The target is the dehydratase medium subunit from Bacillota; the sequence shown may be one domain of it.

Target: MNNKPSINIYYSNLIKDHSLYTQLLWGIEEEGLPYQCVSKELNNALELAYAAAESSRLSVGIGIDSTGDIILHYQKLDKDKPLFKINIDEGYANLRKLGANSARLIKGIPFKSFEENIEFQEYMKEEKFKVLHDVKNKNTKKENIDLKKIVTAVIEKLYGEGV

Starting design, a 67-residue minibinder: PSKSELRAVKRLSKKLQGEYGTSNNLQKLKAAAKALKAAMKTAEPEVEEQLRYVYAHVLPNISKLEQ

Backbone model:
Amino acid sequence: MNNKPSINIYYSNLIKDHSLYTQLLWGIEEEGLPYQCVSKELNNALELAYAAAESSRLSVGIGIDSTGDIILHYQKLDKDKPLFKINIDEGYANLRKLGANSARLIKGIPFKSFEENIEFQEYMKEEKFKVLHDVKNKNTKKENIDLKKIVTAVIEKLYGEGV
Amino acid sequence: PSKSELRAVKRLSKKLQGEYGTSNNLQKLKAAAKALKAAMKTAEPEVEEQLRYVYAHVLPNISKLEQ
Repeated sequence: MNNKPSINIYYSNLIKDHSLYTQLLWGIEEEGLPYQCVSKELNNALELAYAAAESSRLSVGIGIDSTGDIILHYQKLDKDKPLFKINIDEGYANLRKLGANSARLIKGIPFKSFEENIEFQEYMKEEKFKVLHDVKNKNTKKENIDLKKIVTAVIEKLYGEGV
Repeated sequence: PSKSELRAVKRLSKKLQGEYGTSNNLQKLKAAAKALKAAMKTAEPEVEEQLRYVYAHVLPNISKLEQ
């Protein structure tokens, strides 16, 4: 029946009010990818998400359980390490972002950040102030170098091998 | 990790998601997948999370190019 590529959404049959999850679907539709929703007797968001990813020809699955937990998974990741977990109580904006991120994975564009919540002006002001303080702190500078060295070494090894 | 270190890792993660998510270079993608998986084994949880996001953008392109 499901020969078409789609992002699969498996949800618990204990969920009676499906309208609570409409923003998830709109998030996927905004990014322009197909999805299918299937009711399951299982009530565990992680198990549902992984099973949905396994059944998806796009390898992307979303699981929703009756506690309001929503998990986004990809088939080739470790089962216990999904991409995102949110709860419906976090608000409709995060639900929409999770839907968008499921499609963005397939489109190859960066994930939207959850909790991009605060007014942009306040956020930019805090980042500018923090940068000035970090420049003056040698201990923080040393820690930045250590983490950045690890990530940079990985990237340089990749690019160096690709030259 | 400090807040400033994590912000730098998050910025790099988003850049790499876009770069690998649109790459057509199978050799580069396979090298990236190996390096990311190895780094994820030793990374602190918050850094590992960001590396996993990049890894997730690498894997679909490998699958597409190998078909």

Every structure and every change in binding below is computed, resting on how a structure prediction model rates each variant's interface, and none of it is measured.

### Design 1: positions 12, 57 and 59

If Leu12Ala/His57Phe/Leu59Thr is introduced into the starting design, the predicted verdict for binding is a large impairment. In helix 1, Leu12 packs against the target's Val151 and Ile155; Ala12 keeps no steady contact. In helix 3, His57 sits on Leu105, Gly108 and Phe111 and hydrogen-bonds to the backbone of Ile109. Phe57 covers those residues and Arg104 too, but loses the hydrogen bond. Thr59 stays on Lys76 and gains a hydrogen bond to Tyr74. The smaller Ala12 and the missing polar contact at 57 may both contribute, though the shares can't be separated. The starting design remains the current lead.

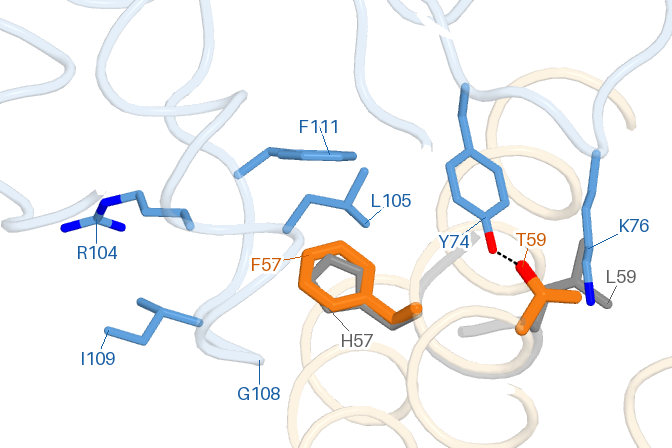
Close-up of His57Phe and Leu59Thr, with the old side chains in gray, the new ones in orange and target residues including Tyr74, Leu105 and Phe111 in blue. Only one of the repeated predictions is pictured each time, with dashes for its possible hydrogen bonds; some don't hold up in repeat predictions, and the text doesn't count them.

### Design 2: position 30

Lys30Leu is worth a look for what it says about helix 2: it isn't expected to move binding to the target. Lys30 has no steady contact with the target, and neither does Leu30. With nothing touched before or after, the flat result is probably just what a position away from the interface gives. The mutation is not carried forward.

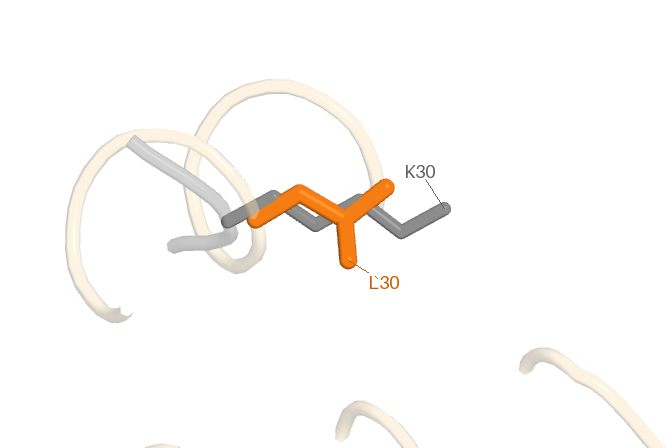
Close-up of Lys30Leu, with no target residue close enough to be drawn.

### Design 3: position 17

Gln17His — predicted call: much worse. In the current lead, Gln17 lies in helix 1 against the target's Pro110, and its side chain hydrogen-bonds to the backbone of Phe111. With His17 the model no longer settles on a reliable arrangement, so there are no new contacts to read. Histidine is also polar, but its ring differs in size and shape from glutamine's side chain, and it may not fit the same spot on this loop. Gln17 stays.

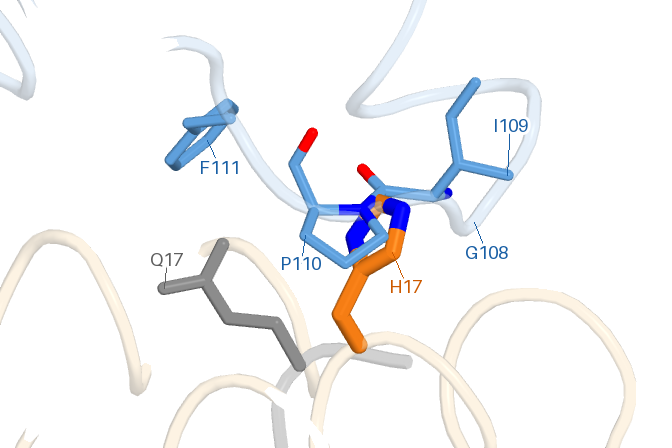
Close-up of Gln17His, the variant laid onto the earlier design's pose, with Gly108, Ile109, Pro110 and Phe111 of the target.

### Design 4: positions 4, 36 and 53

Mutant Ser4Lys/Leu36Thr/Tyr53Phe; target binding is predicted to be enhanced. Lys4, in helix 1, makes only a glancing contact with the target's Asn137, where Ser4 has none. Position 36, in helix 2, is free of the target either way. Phe53, in helix 3, keeps all of Tyr53's partners: Leu83, Phe84 and Phe111. The pose shifts, and the binder's Arg52 now also rests on Leu77. Losing a hydroxyl may suit the greasy surroundings of position 53, but the three mutations arrive together and none can be credited alone. All three are carried forward in the new current lead.

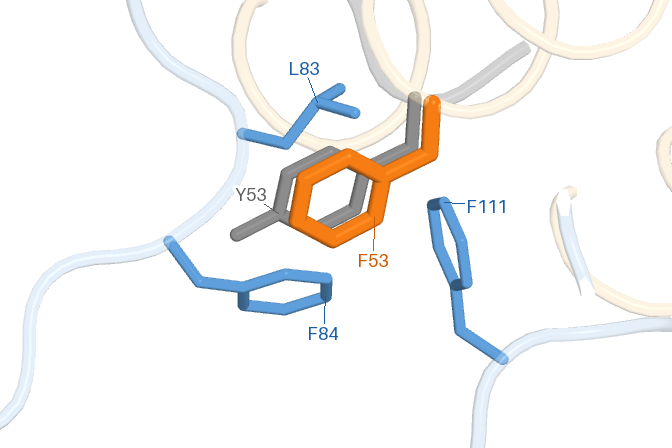
Close-up of Tyr53Phe, with Leu83, Phe84 and Phe111 of the target.

### Design 5: position 57

For the His57Leu variant, the predicted binding affinity declines sharply. Leu57 still packs on the target's Leu105, Gly108 and Phe111, just as His57 does. What it cannot keep is the side-chain hydrogen bond to the backbone of Ile109. As the pose shifts, the binder also loses Lys10's salt bridge with Glu115 and Arg52's contact with Leu77. This is a single mutation, so the drop traces to position 57, and the likeliest reason is that a purely nonpolar side chain cannot replace the hydrogen bond. His57 stays.

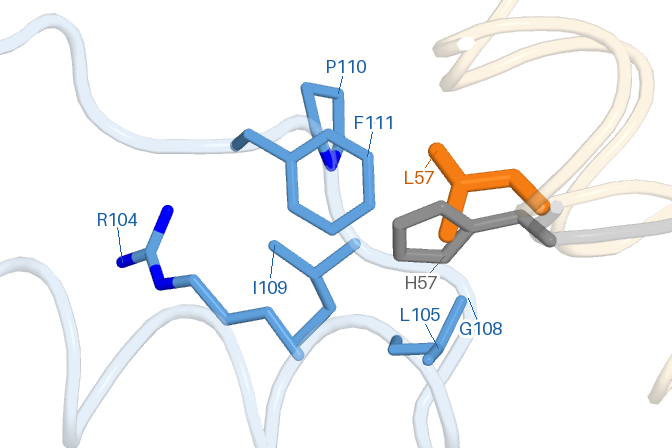
Close-up of His57Leu, with target residues including Leu105, Gly108, Ile109 and Phe111.

### Design 6: position 55

If Tyr55Phe is introduced, the predicted verdict for binding is no real change. Tyr55 packs on the target's Leu77 from helix 3, and Phe55 does the same. Both side chains are aromatic and only the hydroxyl goes, which probably explains the even result. Lys10's salt bridge with Glu115 disappears in this model too, yet the prediction holds, so that bridge does not look decisive by itself. The current lead keeps Tyr55.

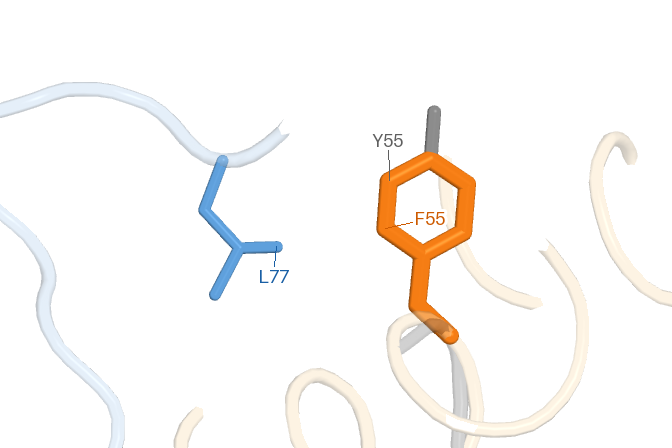
Close-up of Tyr55Phe, the old binder laid onto the new pose, with Leu77 of the target.

### Design 7: position 39

Ala39Gln is worth a look as a test of helix 2, and it is not predicted to shift binding to the target. Neither Ala39 nor Gln39 makes a steady contact. The pose moves somewhat, but the verdict does not follow. A larger, polar side chain seems to be tolerated here, presumably because the position does little at the interface. Ala39 is retained.

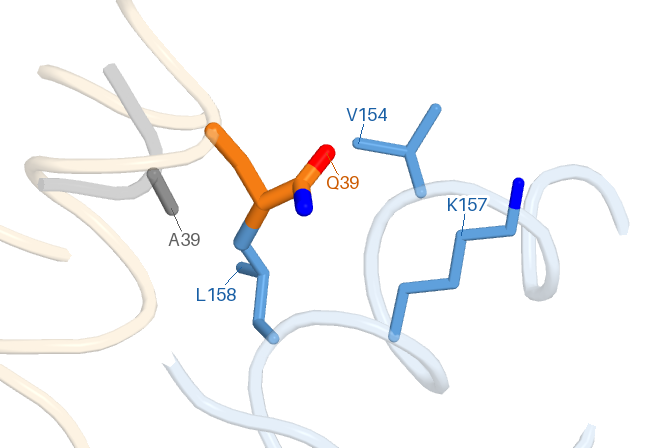
Close-up of Ala39Gln, with Val154, Lys157 and Leu158 of the target.

### Design 8: position 53

Phe53Gln — predicted call: worse. Phe53 packs on the target's Leu83, Phe84 and Phe111; Gln53 holds on to the two phenylalanines and loses Leu83. The shifted pose picks up contacts elsewhere, with the binder's Pro1 on Leu147, Leu12 on Ile155 and Leu51 on Val154, but they don't make up the difference. A polar amide is probably a poor match for such a nonpolar patch. Phe53 stays in the current lead.

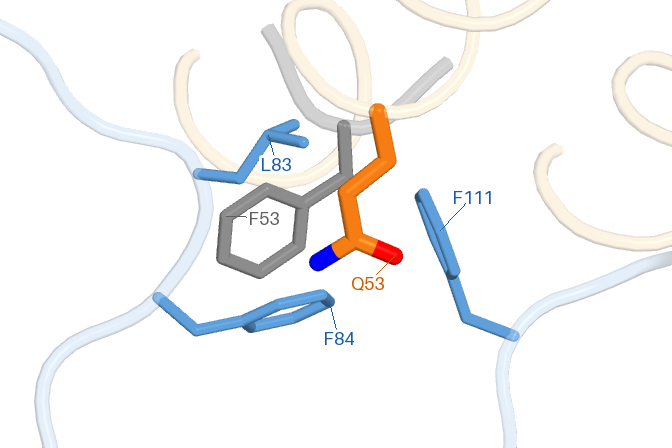
Close-up of Phe53Gln, with Leu83, Phe84 and Phe111 of the target.

### Design 9: positions 5, 20 and 52

Mutant Glu5Arg/Tyr20Arg/Arg52Gln; target binding is predicted to be strongly diminished. In the current lead, Glu5 packs on the target's Leu147 but sits near the like-charged Glu143, and Tyr20 only brushes Tyr159. Arg52 does more: it packs on Leu77 and Lys81 and hydrogen-bonds to the backbone of Pro82, despite the like charge of Lys81. The variant gives no dependable pose, so its contacts cannot be compared. Losing Arg52's longer side chain may matter, but the trio hides each share. None is kept.

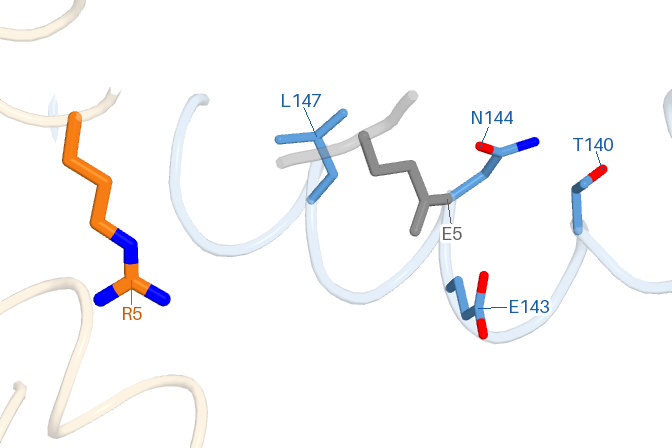
Close-up of Glu5Arg, the variant laid onto the earlier design's pose, with Thr140, Glu143, Asn144 and Leu147 of the target.

### Design 10: positions 12, 20 and 31

For the Leu12Lys/Tyr20Arg/Ala31Gln variant, the predicted binding affinity falls steeply. Leu12 packs on the target's Val151 in the current lead, while Tyr20 and Ala31 lightly touch Tyr159 and Leu158. No trustworthy placement emerges for the variant. Putting a charged lysine where leucine meets a nonpolar residue is a plausible problem, but with three mutations at once it remains a guess. The current lead is unchanged.

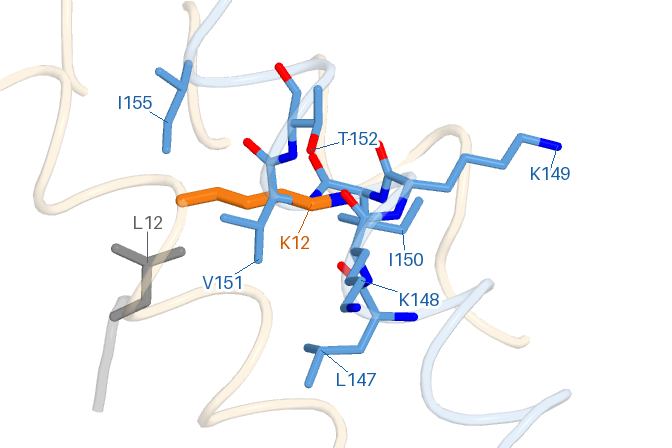
Close-up of Leu12Lys, the variant laid onto the earlier design's pose, with target residues including Leu147, Val151 and Ile155.

### Design 11: position 7

If Arg7Gln is introduced, the predicted verdict for binding is no meaningful change. Arg7 is in helix 1 but has no steady contact with the target, and Gln7 has none either. Removing the positive charge appears to cost nothing, probably because the side chain has no partner to lose. Arg7 remains.

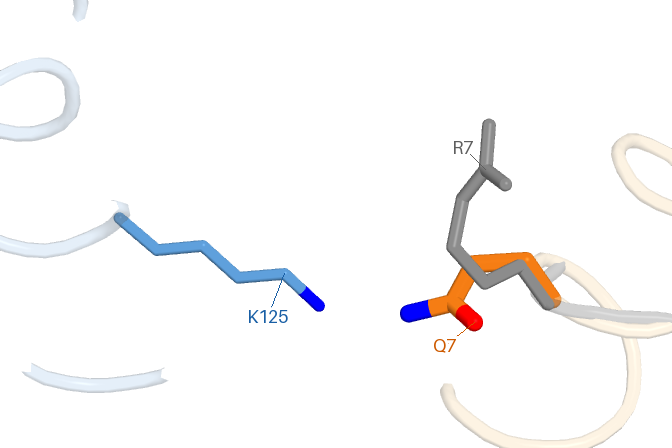
Close-up of Arg7Gln, the old binder laid onto the new pose, with Lys125 of the target.

### Design 12: positions 5, 35 and 56

Glu5His/Ala35Trp/Ala56Val is worth a look for the two small alanines it enlarges; it is predicted to impair binding to the target badly. Ala35 grazes the target's Leu158 from helix 2, and Ala56 packs on Leu83 from helix 3. Glu5 touches Leu147 near Glu143. The model finds no convincing pose for the variant. Added bulk at 35 and 56 might crowd the interface, but the contacts cannot show which mutation does the harm. All three are dropped.

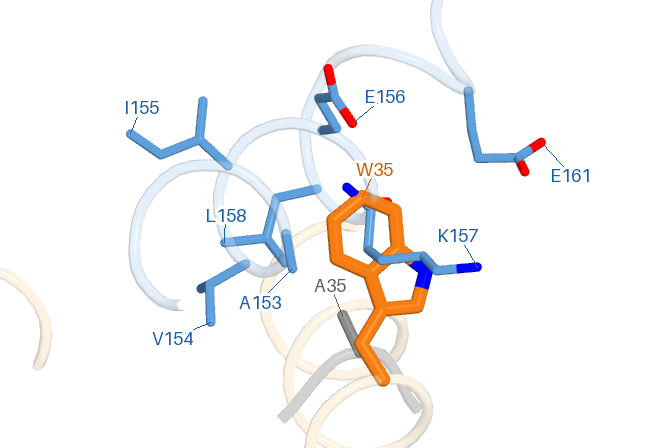
Close-up of Ala35Trp, the variant laid onto the earlier design's pose, with target residues including Val154, Leu158 and Glu161.

### Design 13: positions 5, 19 and 31

Glu5Ile/Glu19Gly/Ala31Leu — predicted call: much worse. Glu5 again has Leu147 as a partner and Glu143 as a like-charged neighbor. Glu19 has no steady contact in the current lead, and Ala31 only skims Leu158. Once more the binder is not placed reliably. Glycine is known to loosen helices, so Glu19Gly could weaken helix 1, but the contacts neither confirm this nor separate the three. The lead stands.

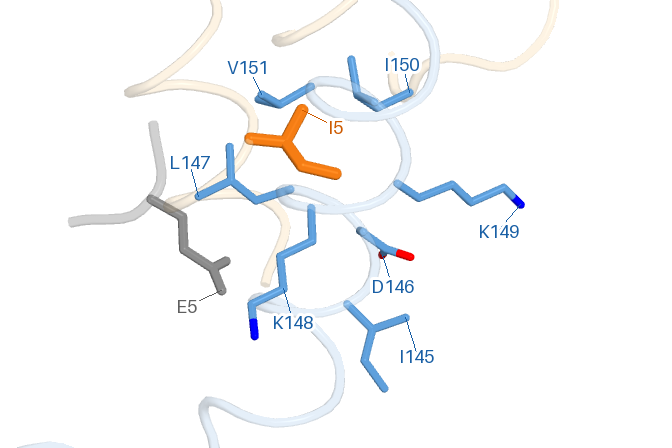
Close-up of Glu5Ile, the variant laid onto the earlier design's pose, with target residues including Leu147, Lys148 and Val151.

### Design 14: positions 10, 28 and 48

Mutant Lys10Met/Lys28Leu/Glu48Gly; target binding is predicted to be heavily diminished. Lys10 forms a salt bridge with the target's Glu115, which uncharged methionine cannot make. Lys28 has no steady contact, and Glu48 lightly touches Lys81. The variant's position on the target is unresolved. Losing the salt bridge is an incomplete explanation, since Design 6 loses it without a predicted penalty. The cause stays open, and the mutations are left out.

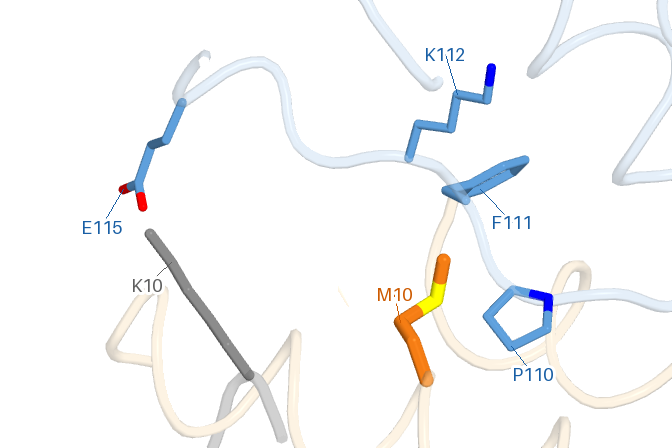
Close-up of Lys10Met, the variant laid onto the earlier design's pose, with Pro110, Phe111, Lys112 and Glu115 of the target.

### Design 15: position 60

For the Pro60Val variant, the predicted binding affinity improves. In helix 3, Pro60 packs only on the target's Tyr74; Val60 keeps that contact and adds Leu105 and Ile106. The pose shifts, and the binder's Lys64 gains a hydrogen bond to the backbone of Ile106. Valine's nonpolar side chain probably suits these greasy neighbors. Val60 is carried forward, joining Lys4, Thr36 and Phe53 in the new current lead.

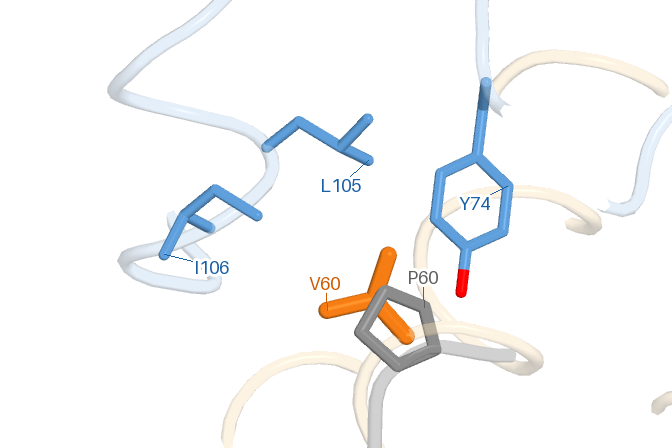
Close-up of Pro60Val, the old binder laid onto the new pose, with Tyr74, Leu105 and Ile106 of the target.

### Design 16: position 5

If Glu5Leu is introduced, the predicted verdict for binding is no clear change. In this lead Glu5 merely grazes the target's Lys148, whereas Leu5 packs on Leu147. A light contact is exchanged for a nonpolar one, and the two may simply balance. Leucine alone is therefore tolerated at this edge of helix 1, but Glu5 stays in the lead.

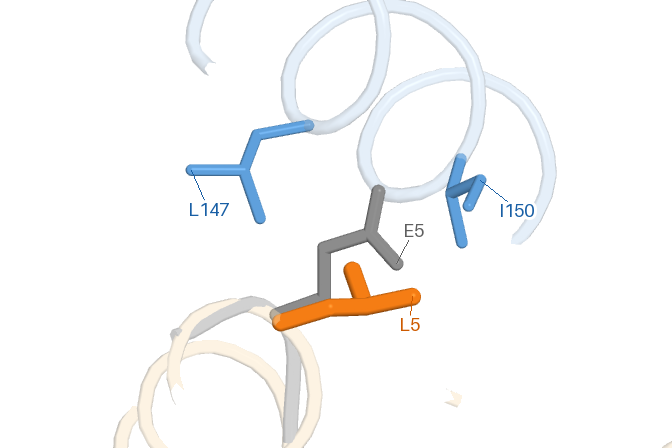
Close-up of Glu5Leu, the old binder laid onto the new pose, with Leu147 and Ile150 of the target.

### Design 17: positions 32, 57 and 63

Ala32Tyr/His57Val/Ser63Leu is worth a look because it revisits position 57, and it is predicted to impair binding to the target severely. Val57 keeps Phe111 but loses Leu105, Gly108 and the hydrogen bond to the backbone of Ile109. Leu63 gives up Ser63's hydrogen bond to Lys76 for a faint touch on Tyr74. Tyr32 only brushes Leu158 and Tyr159. Gln17 gains packing on Phe111, while Val60 loses Ile106. The lost polar contacts probably matter, though their shares are unresolved. The mutations are rejected.

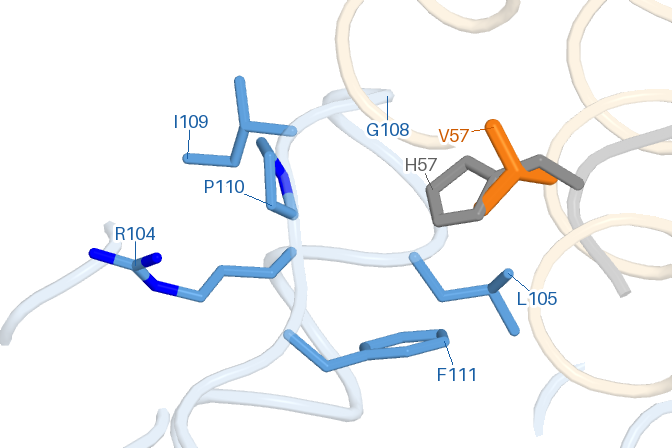
Close-up of His57Val, with target residues including Leu105, Gly108, Ile109 and Phe111.

### The best design

The overall best is Design 15, which carries Ser4Lys/Leu36Thr/Tyr53Phe/Pro60Val and is predicted to bind far better than the starting design. Whether it binds in reality is unknown.

Final design: PSKKELRAVKRLSKKLQGEYGTSNNLQKLKAAAKATKAAMKTAEPEVEEQLRFVYAHVLVNISKLEQ

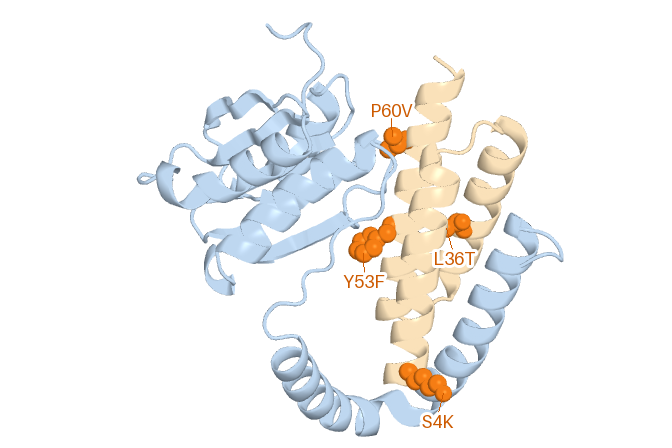
The whole final complex, with the target in pale blue, the binder in pale orange and the side chains that differ from the start as orange spheres.

### What this target wants from a binder

The predictions favor a binder whose helix 3 carries most of the interface. Position 57 wants histidine: leucine alone is predicted to cost a great deal, and phenylalanine and valine appear only in failing combinations. Position 53 wants a nonpolar aromatic against Leu83, Phe84 and Phe111, not glutamine. Position 60 favors valine over proline, beside Tyr74, Leu105 and Ile106. Position 55 accepts tyrosine or phenylalanine on Leu77.

In helix 1, glutamine at 17 is favored for Pro110 and the backbone of Phe111; histidine is not. Leucine at 12 suits Ile155, and arginine at 52, in helix 3, suits Leu77 and the backbone of Pro82, but their replacements were tried only in groups, so those lessons are tentative. So is any warning about bulk at 35 and 56.

Positions 7, 30 and 39 look permissive, and position 5 takes leucine alone. What the predictions advise against most clearly is giving up the hydrogen bond at 57 or putting a polar side chain at 53.